# Mutating a nanobody against a YlmC/YmxH family sporulation protein

The target is a YlmC/YmxH family sporulation protein from Eubacteriaceae, or possibly one domain of it.

Target sequence: MHLEELKNRIIVNINNGEKLGVLGNCDLKIDEKQGKIEAVLIPQGKARKFFSGEVEYLTIPWDSIVKIGMDTIMVNLEK

The starting binder is a nanobody (VHH): QVQLVESGGGLVQAGGSLRLSCAASGLTGYILTEGWFRQAPGKEREFVAAIAYTGSASYADSVKGRFTISRDNSKNTQYLQMNSLKPEDTAVYYCAALVRSASLSRGYTRYWGQGTQVTVSS

Modelled complex:
């Protein structure tokens, strides 16, 4: 499966049903030593702050992904 | 090439309303945020309103409760509804978008429209 096929999918925390973002806006953190995806970085914050260039990221561990569905990427995060 | 085209500006009496539109074309990436800035003669460009890809909206204190930003995803168009307009709202209004060019890139490109004049007479 190619990343291009996933980029429109919505990332949802199954513990609280919260929509965290869309993969197409995210970055990936790579563990260079092991060649593995370590985390998904989701842009967070108020719309105003995005224009100021201060983009904060929520780090979603790759191993928190429980399922990749047709429309969603489901993660299990504690709160 | 991304282009932002504003419409809806004009002359209106104080207390009146206008709705500005900003249509985006040529998008090849993901919009992180869209918004509006304004510039009155002799003043610096100031933030008015923004809406993030999440749907979250932000407003300058001077327009809270009077202006509403919204977006129509099917038309790639954002709107600024301006109610209870005051002479101090007179300015050139610019729409803006911040677009992420690629999923594996940290790069964002900021695009500006050419501006539309809003004039509020007393």
């Amino acid at each position: 499966m190619h990343l291009e096929e996933l980029k429109n999918r919505i990332i949802v925390n199954i513990n609280n049903g919260e929509k965290l973002g869309v993969l197409g806006n995210c970055d990936l953190k790579i563990d260079e030593k092991q060649g593995k995806i370590e985390a998904v970085l989701i842009p967070q914050g108020k719309a105003r702050k995005f224009f100021s260039g201060e983009v904060e990221y929520l780090t979603i561990p790759w191993d928190s992904i429980v399922k990749i569905g047709m429309d969603t990427i489901m993660v299990n995060l504690e709160k | 090439q991304v282009q932002l085209v504003e419409s809806g500006g004009g002359l209106v009496q104080a207390g009146g309303s206008l709705r500005l539109s900003c249509a985006a074309s040529g998008l090849t990436g993901y919009i992180l945020t869209e918004g509006w800035f304004r510039q009155a003669p002799g003043k610096e460009r100031e933030f008015v309103a923004a809406i993030a890809y999440t749907g979250s909206a932000s407003y300058a204190d001077s327009v809270k409760g009077r202006f509403t930003i919204s977006r129509d995803n099917s038309k790639n168009t954002q709107y600024l509804q301006m109610n209870s307009l005051k002479p101090e709202d007179t300015a050139v209004y610019y729409c803006a978008a911040l677009v992420r060019s690629a999923s594996l890139s940290r790069g964002y490109t900021r695009y500006w429209g050419q501006g539309t004049q809003v004039t509020v007479s007393s």

The target site offers hydrophobic surface at Pro43, Ala47, Phe50 and Phe51, a stretch from Gly21 to Asn25 with groups available for hydrogen bonding, and charges at Lys7, Asp27, Lys46 and Arg48. The nanobody meets it with its three binding loops (CDR1, CDR2 and CDR3) and part of its framework. Numbering runs sequentially along each chain and follows no antibody scheme.

All structures and binding outcomes here are computed predictions, not laboratory measurements. Each mutant is built on and compared with the current lead, the best design so far.

## G35L and A96F

Variant G35L/A96F is predicted to lower affinity sharply. Binder Ala96 in CDR3 rests against target Phe51, which Gly35 in CDR1 just grazes. The mutant cannot be placed reliably on the target. Larger side chains may crowd out Phe51, though neither mutation is tested alone.

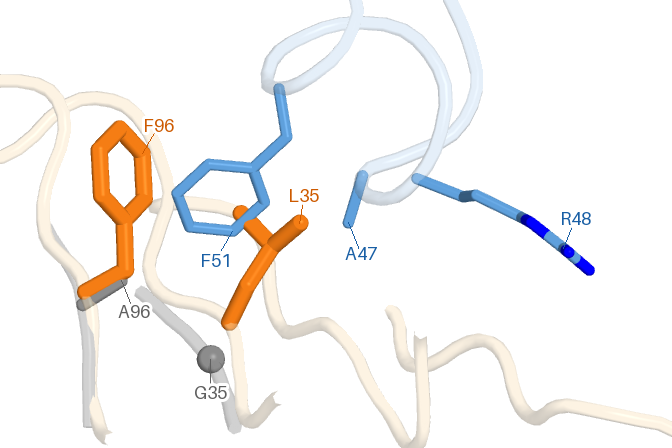
G35L and A96F laid onto the earlier pose near target Ala47, Arg48 and Phe51, with old side chains gray, new ones orange and target residues blue. In every panel, a dashed line is a polar contact in that particular model; the description keeps to bonds found in a majority of the models.

## L32I

Predicted binding with L32I worsens. Binder Leu32 in CDR1 lies against target Pro43 and Phe50, and the mutant has no dependable binding geometry. Isoleucine is just as large but branches nearer the backbone, so shape probably matters here.

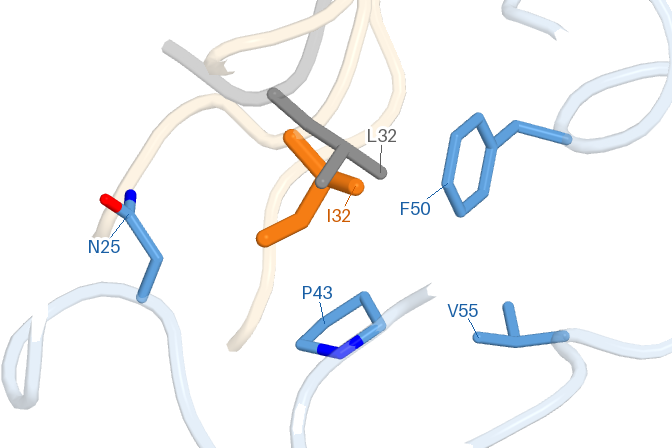
L32I beside target Asn25, Pro43, Phe50 and Val55.

## Y53W

Benchmarked against the current lead, Y53W ranks lower for predicted binding. Binder Tyr53 in CDR2 touches target Gly21, Val22 and Asn25 and hydrogen-bonds to the Pro43 backbone. Tryptophan reaches target Ile42 and Pro43 but gives up that bond and the Val22 contact, apparently a poor exchange.

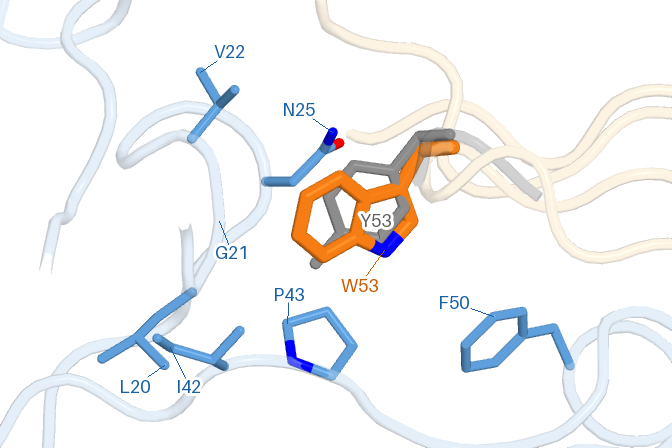
Y53W among target Gly21, Val22, Asn25, Ile42 and Pro43.

## Y30D and A96R

The Y30D/A96R change seems to hurt predicted binding badly. Binder Tyr30 in CDR1 contacts target Lys7 and Gly24 and hydrogen-bonds to Asn8. No reliable complex emerges for the mutant. A long, charged arginine beside target Phe51 is a plausible cause, but the aspartate may contribute.

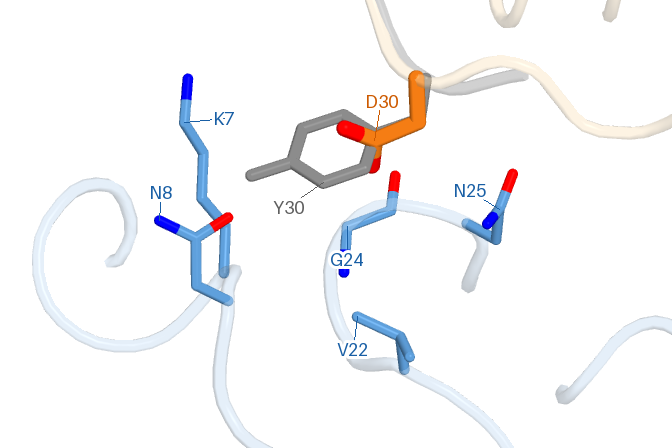
Y30D laid onto the earlier pose near target Lys7, Asn8 and Gly24.

## Y30H and G35P

Variant Y30H/G35P is predicted to be affinity-lowering. Histidine shrinks the binder ring facing target Lys7, while proline restricts the backbone near target Phe51. Without a trustworthy pose, the contacts cannot tell us which matters.

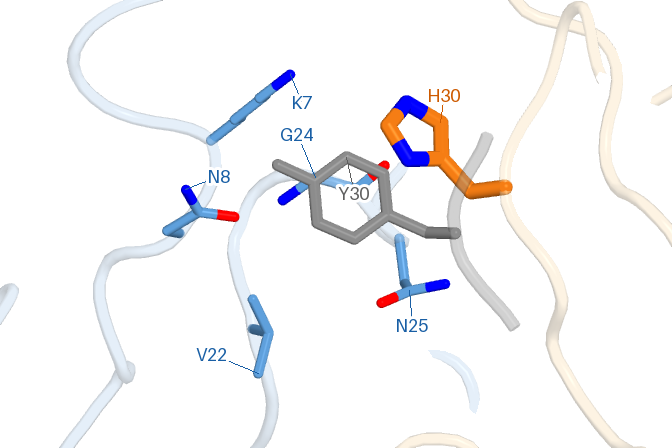
Y30H near target Lys7, Asn8 and Gly24.

## Y30F

Predicted binding with Y30F holds. Phenylalanine keeps the contacts with target Lys7 and Gly24 but lacks the hydroxyl, and the hydrogen bond to Asn8 disappears. We infer that this bond contributes little. The starting design remains the lead.

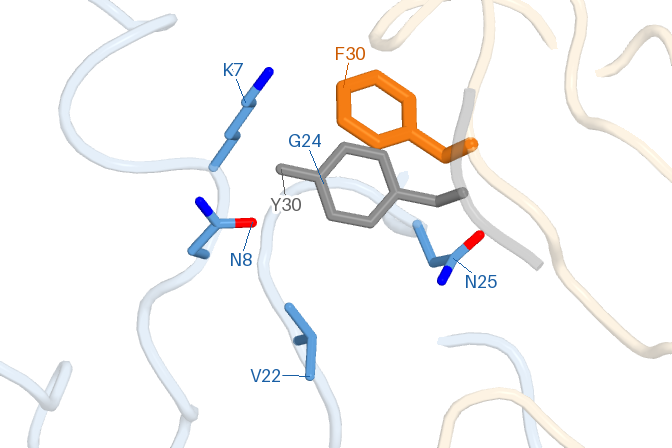
Y30F beside target Lys7, Asn8 and Gly24.

## Y53L and L98F

Against the current lead, Y53L/L98F ranks far lower for predicted binding. Leucine cannot make tyrosine's side-chain bond to target Pro43, and phenylalanine adds bulk where binder Leu98 in CDR3 meets target Phe50. Either could be responsible, and the mutant's placement is uncertain.

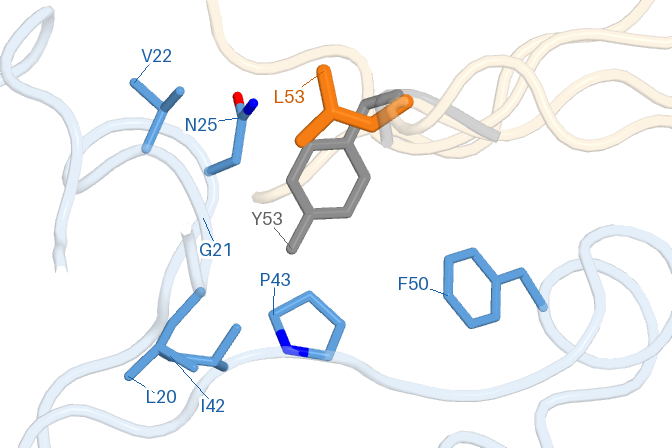
Y53L among target Gly21, Val22, Asn25 and Pro43.

## T33I

The T33I change seems to hurt computed binding. Binder Thr33 in CDR1 sits against target Phe50 and Phe51, and isoleucine yields no convincing pose. Although aromatic neighbors often welcome a hydrophobic group, there may be too little room for a larger one.

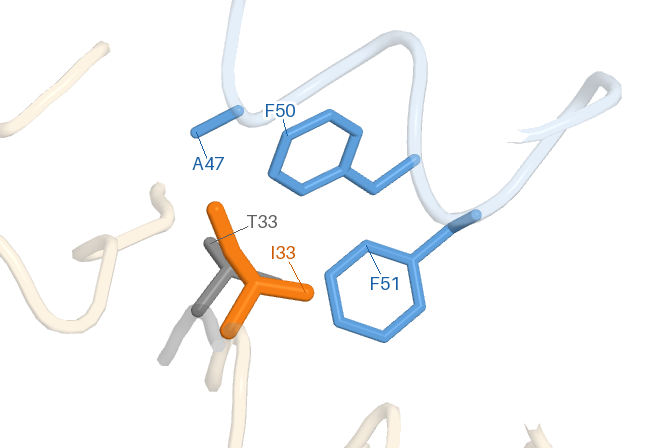
T33I beside target Ala47, Phe50 and Phe51.

## Y30P

Variant Y30P is predicted to enhance affinity and becomes the current lead. Proline keeps target Gly24 and trades Lys7 and Asn8 for Asn25. In CDR3, binder Leu98 gains target Phe51, binder Arg100 bonds to the target Gly24 backbone, and binder Arg106 reaches target Tyr57. A stiffer CDR1 may help the whole interface settle.

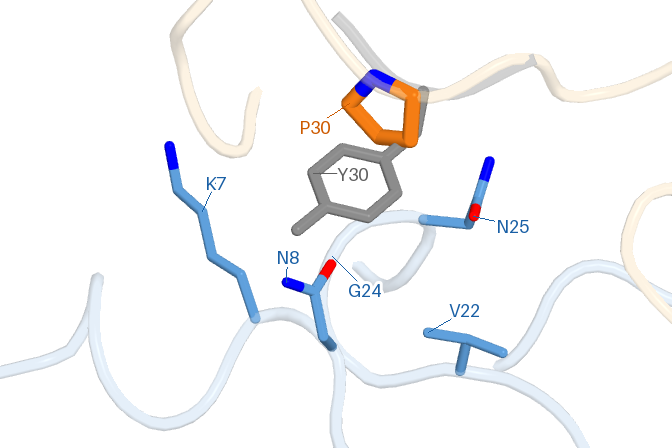
Y30P near target Lys7, Asn8, Gly24 and Asn25.

## L32I and Y108A

Predicted binding with L32I/Y108A worsens greatly. Binder Ile32 keeps target Pro43 but loses Phe50. In CDR3, removing the Tyr108 ring eliminates the hydrogen bonds it makes to target Asn25 in this lead. The nanobody shifts, separating its Thr33 from target Phe51 and its framework Phe47 from target Arg48.

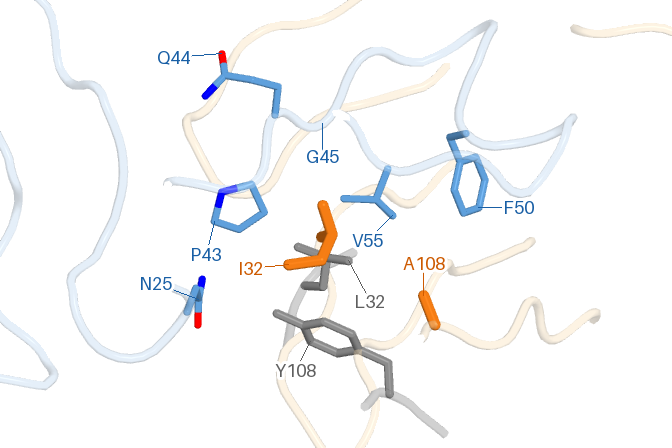
L32I and Y108A with target Asn25, Pro43, Gly45, Phe50 and Val55.

## Y53D and L98A

Compared with the current lead, Y53D/L98A ranks lower for predicted binding. Binder Asp53 keeps target Val22 and hydrogen-bonds to Asn25, but leaves Gly21, Pro43 and Phe50. Binder Ala98 scarcely reaches target Phe50 and Phe51. Together, the mutations may strip too much packing from these rings.

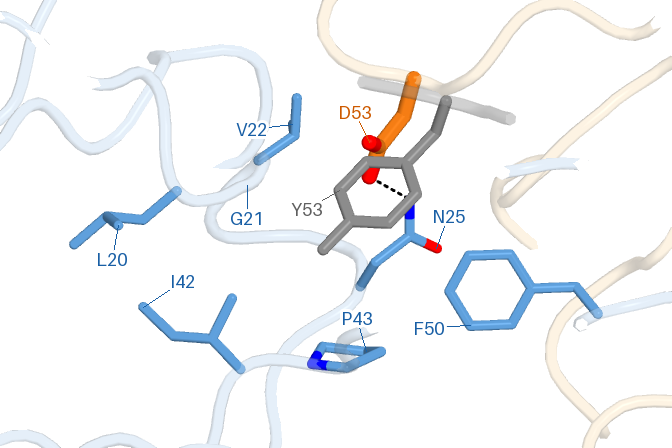
Y53D among target Val22, Asn25, Pro43 and Phe50.

## Y53D and G107S

The Y53D/G107S change seems to help predicted binding, and both mutations carry forward. Binder Asp53 again gives up target Pro43 and Phe50, but now retains Gly21 and hydrogen-bonds to both Asn25 and the Val22 backbone. A short hydrogen-bond acceptor plausibly suits this stretch. Binder Ser107 in CDR3, like the glycine before it, makes no consistent target contact, though it could influence loop shape.

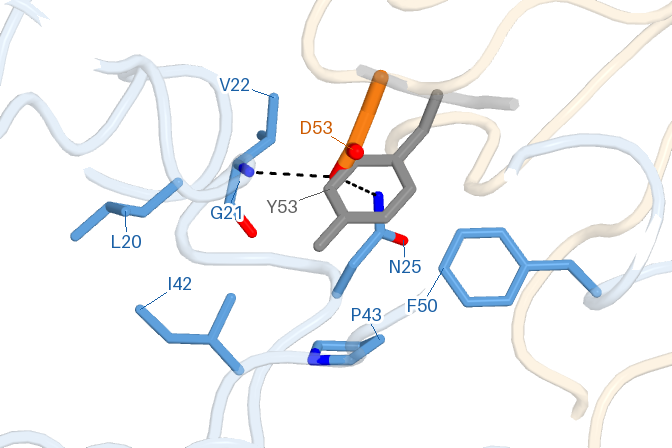
Y53D beside target Gly21, Val22, Asn25 and Pro43.

## A52I and A96W

Variant A52I/A96W is predicted to be strongly affinity-lowering. Binder Ala52 in CDR2 touches target Ala47, and binder Ala96 touches target Phe51. Enlarging both leaves no credible pose, which suggests crowding without showing where.

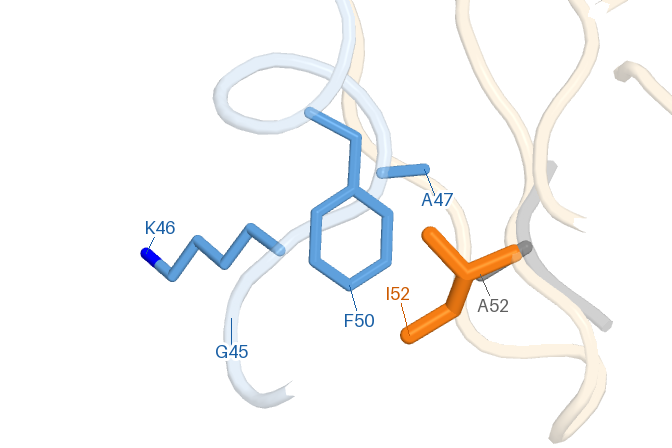
A52I laid onto the earlier pose near target Gly45, Lys46, Ala47 and Phe50.

## T33A and S58D

Predicted binding with T33A/S58D improves, and this mutant becomes the current lead. Binder Ala33 keeps target Phe50 and Phe51 and adds Ala47. In CDR2, Ser58 lay against target Arg48, whereas Asp58 lies against target Lys46. A snugger fit and a negative charge near basic residues are both reasonable explanations, and we cannot separate them.

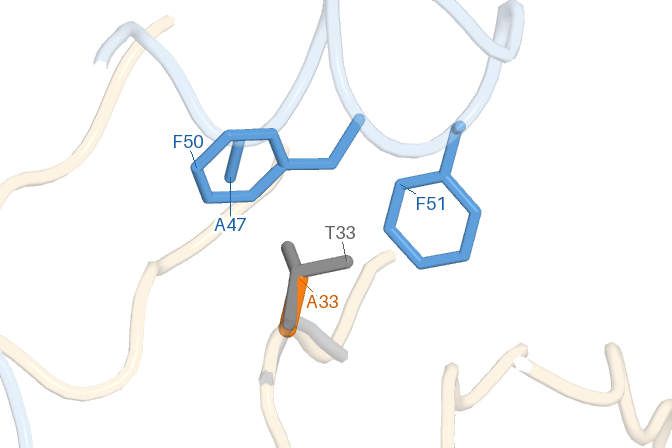
T33A beside target Ala47, Phe50 and Phe51.

## L32I and R110S

Benchmarked against the current lead, L32I/R110S ranks lower for modelled binding. Binder Ile32 retains leucine's target partners, Asn25, Pro43 and Phe50. Arg110 in CDR3 both leans on target Phe51 and bonds to its backbone, while serine does neither. That loss may matter, but L32I was already unfavorable alone.

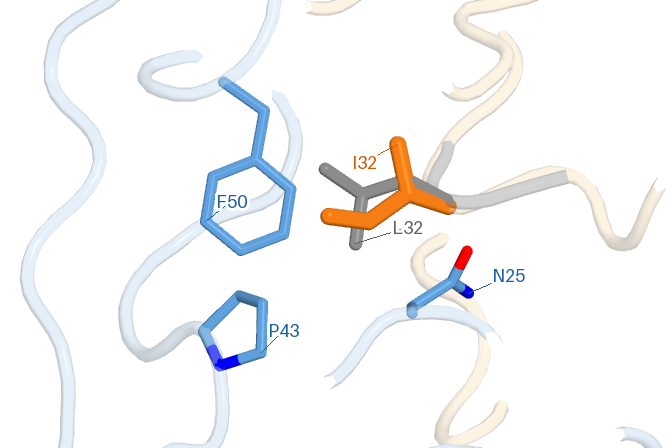
L32I near target Asn25, Pro43 and Phe50.

## L32I and R106G

The L32I/R106G change seems to hurt predicted binding severely. Binder Ile32 again keeps its partners. Glycine, however, removes the salt bridge from binder Arg106 to target Asp27 and most of the contact with target Tyr57, and CDR1 loses contacts too. The charge pair is probably valuable, although this mutant does not isolate it.

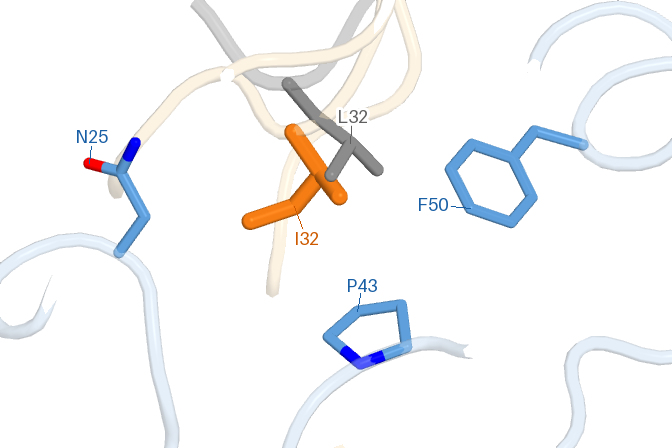
L32I with target Asn25, Pro43 and Phe50.

## L98A and Y108A

Variant L98A/Y108A is predicted to lower affinity greatly. Binder Ala98 still touches target Phe50 and Phe51, but binder Ala108 loses tyrosine's bond to the target Asn25 backbone. Binder Pro30 also parts from target Val22 and Gly24, suggesting that trimming CDR3 disturbs CDR1.

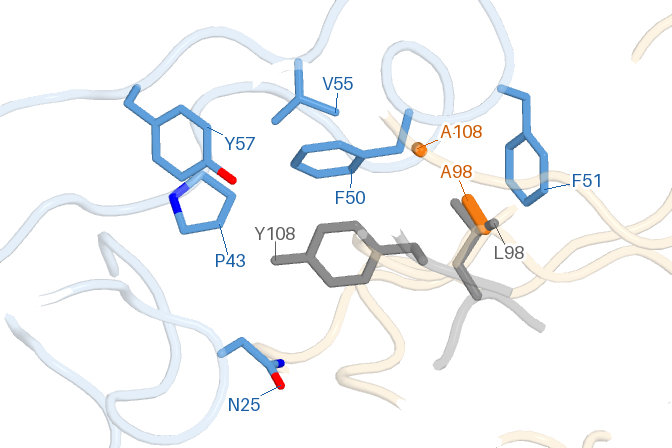
L98A and Y108A with target Asn25, Phe50, Phe51, Val55 and Tyr57.

## L98A

Predicted binding with L98A alone holds, and the current lead keeps Leu98. Alanine retains target Phe51 but loses Phe50, perhaps offset by new contacts from binder Arg106 and Tyr108. The preceding loss therefore seems to require Y108A, either by itself or in combination with L98A.

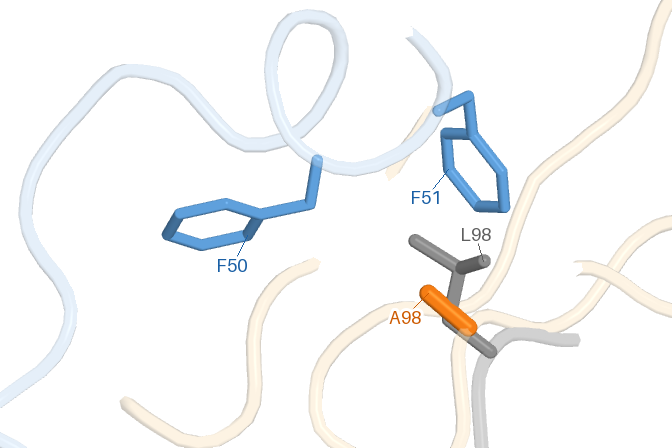
L98A beside target Phe50 and Phe51.

## I31P and Y108A

Against the current lead, I31P/Y108A ranks higher for predicted binding, and both mutations are kept. Position 31 in CDR1 only brushes target Asn25 before and after, and binder Ala108 loses the bond to that residue's backbone, so local contacts do not explain the gain. Elsewhere, binder Pro30 rearranges to touch target Asn8 and hydrogen-bond to Asn25, and binder Arg100 bonds to target Tyr57. Consecutive prolines may set a loop shape that makes Tyr108 dispensable.

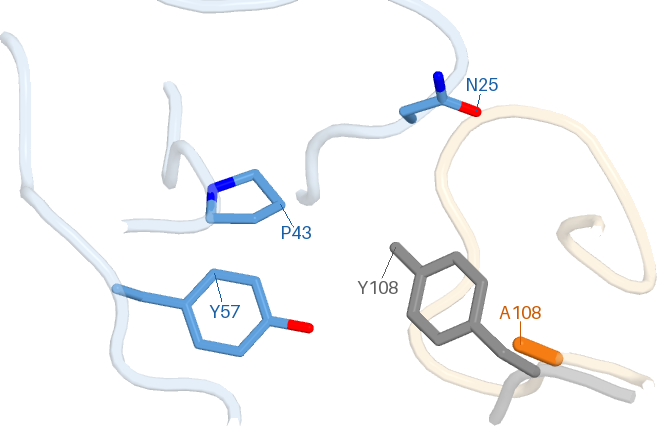
Y108A near target Asn25, Pro43 and Tyr57.

## The design with Y30P, I31P, T33A, Y53D, S58D, G107S and Y108A

This last lead is the best design overall. It ranks far above the start for predicted binding, and its interface is modelled with confidence.

Final sequence: QVQLVESGGGLVQAGGSLRLSCAASGLTGPPLAEGWFRQAPGKEREFVAAIADTGSADYADSVKGRFTISRDNSKNTQYLQMNSLKPEDTAVYYCAALVRSASLSRSATRYWGQGTQVTVSS

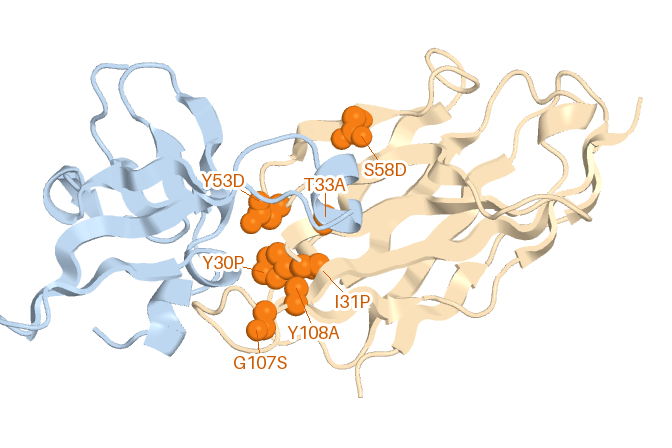
The final complex, with the target pale blue, the binder pale orange and side chains that differ from the start as orange spheres.

## What this target wants from a binder

The predictions favor a close-fitting hydrophobic surface around target Phe50 and Phe51. The binder supplies it with small residues (Ala33, Ala50 and Ala96) alongside Leu32, Phe37 and Leu98, although position 98 tolerated alanine as a single mutation. Avoid isoleucine at binder positions 32 and 33. Added bulk at 35, 52 or 96 also looks unfavorable, with the caution that it was tested only in paired mutations.

Along target Gly21 to Asn25, the favored design offers hydrogen bonds from binder Asp53 and Arg100 and from the backbones of Pro30 and Leu104. Proline outperforms tyrosine at binder position 30, while tryptophan is a poor choice at 53. Removing binder Tyr108 depends on context, and is favored only alongside I31P among the pairs tried.

Finally, the predictions favor keeping complementary polar partners: binder Arg106 with target Asp27, binder Asp58 near target Lys46 and Arg48, and binder Arg110 at the target Phe51 backbone. These preferences come from paired mutations, so they support the arrangement more firmly than any one residue.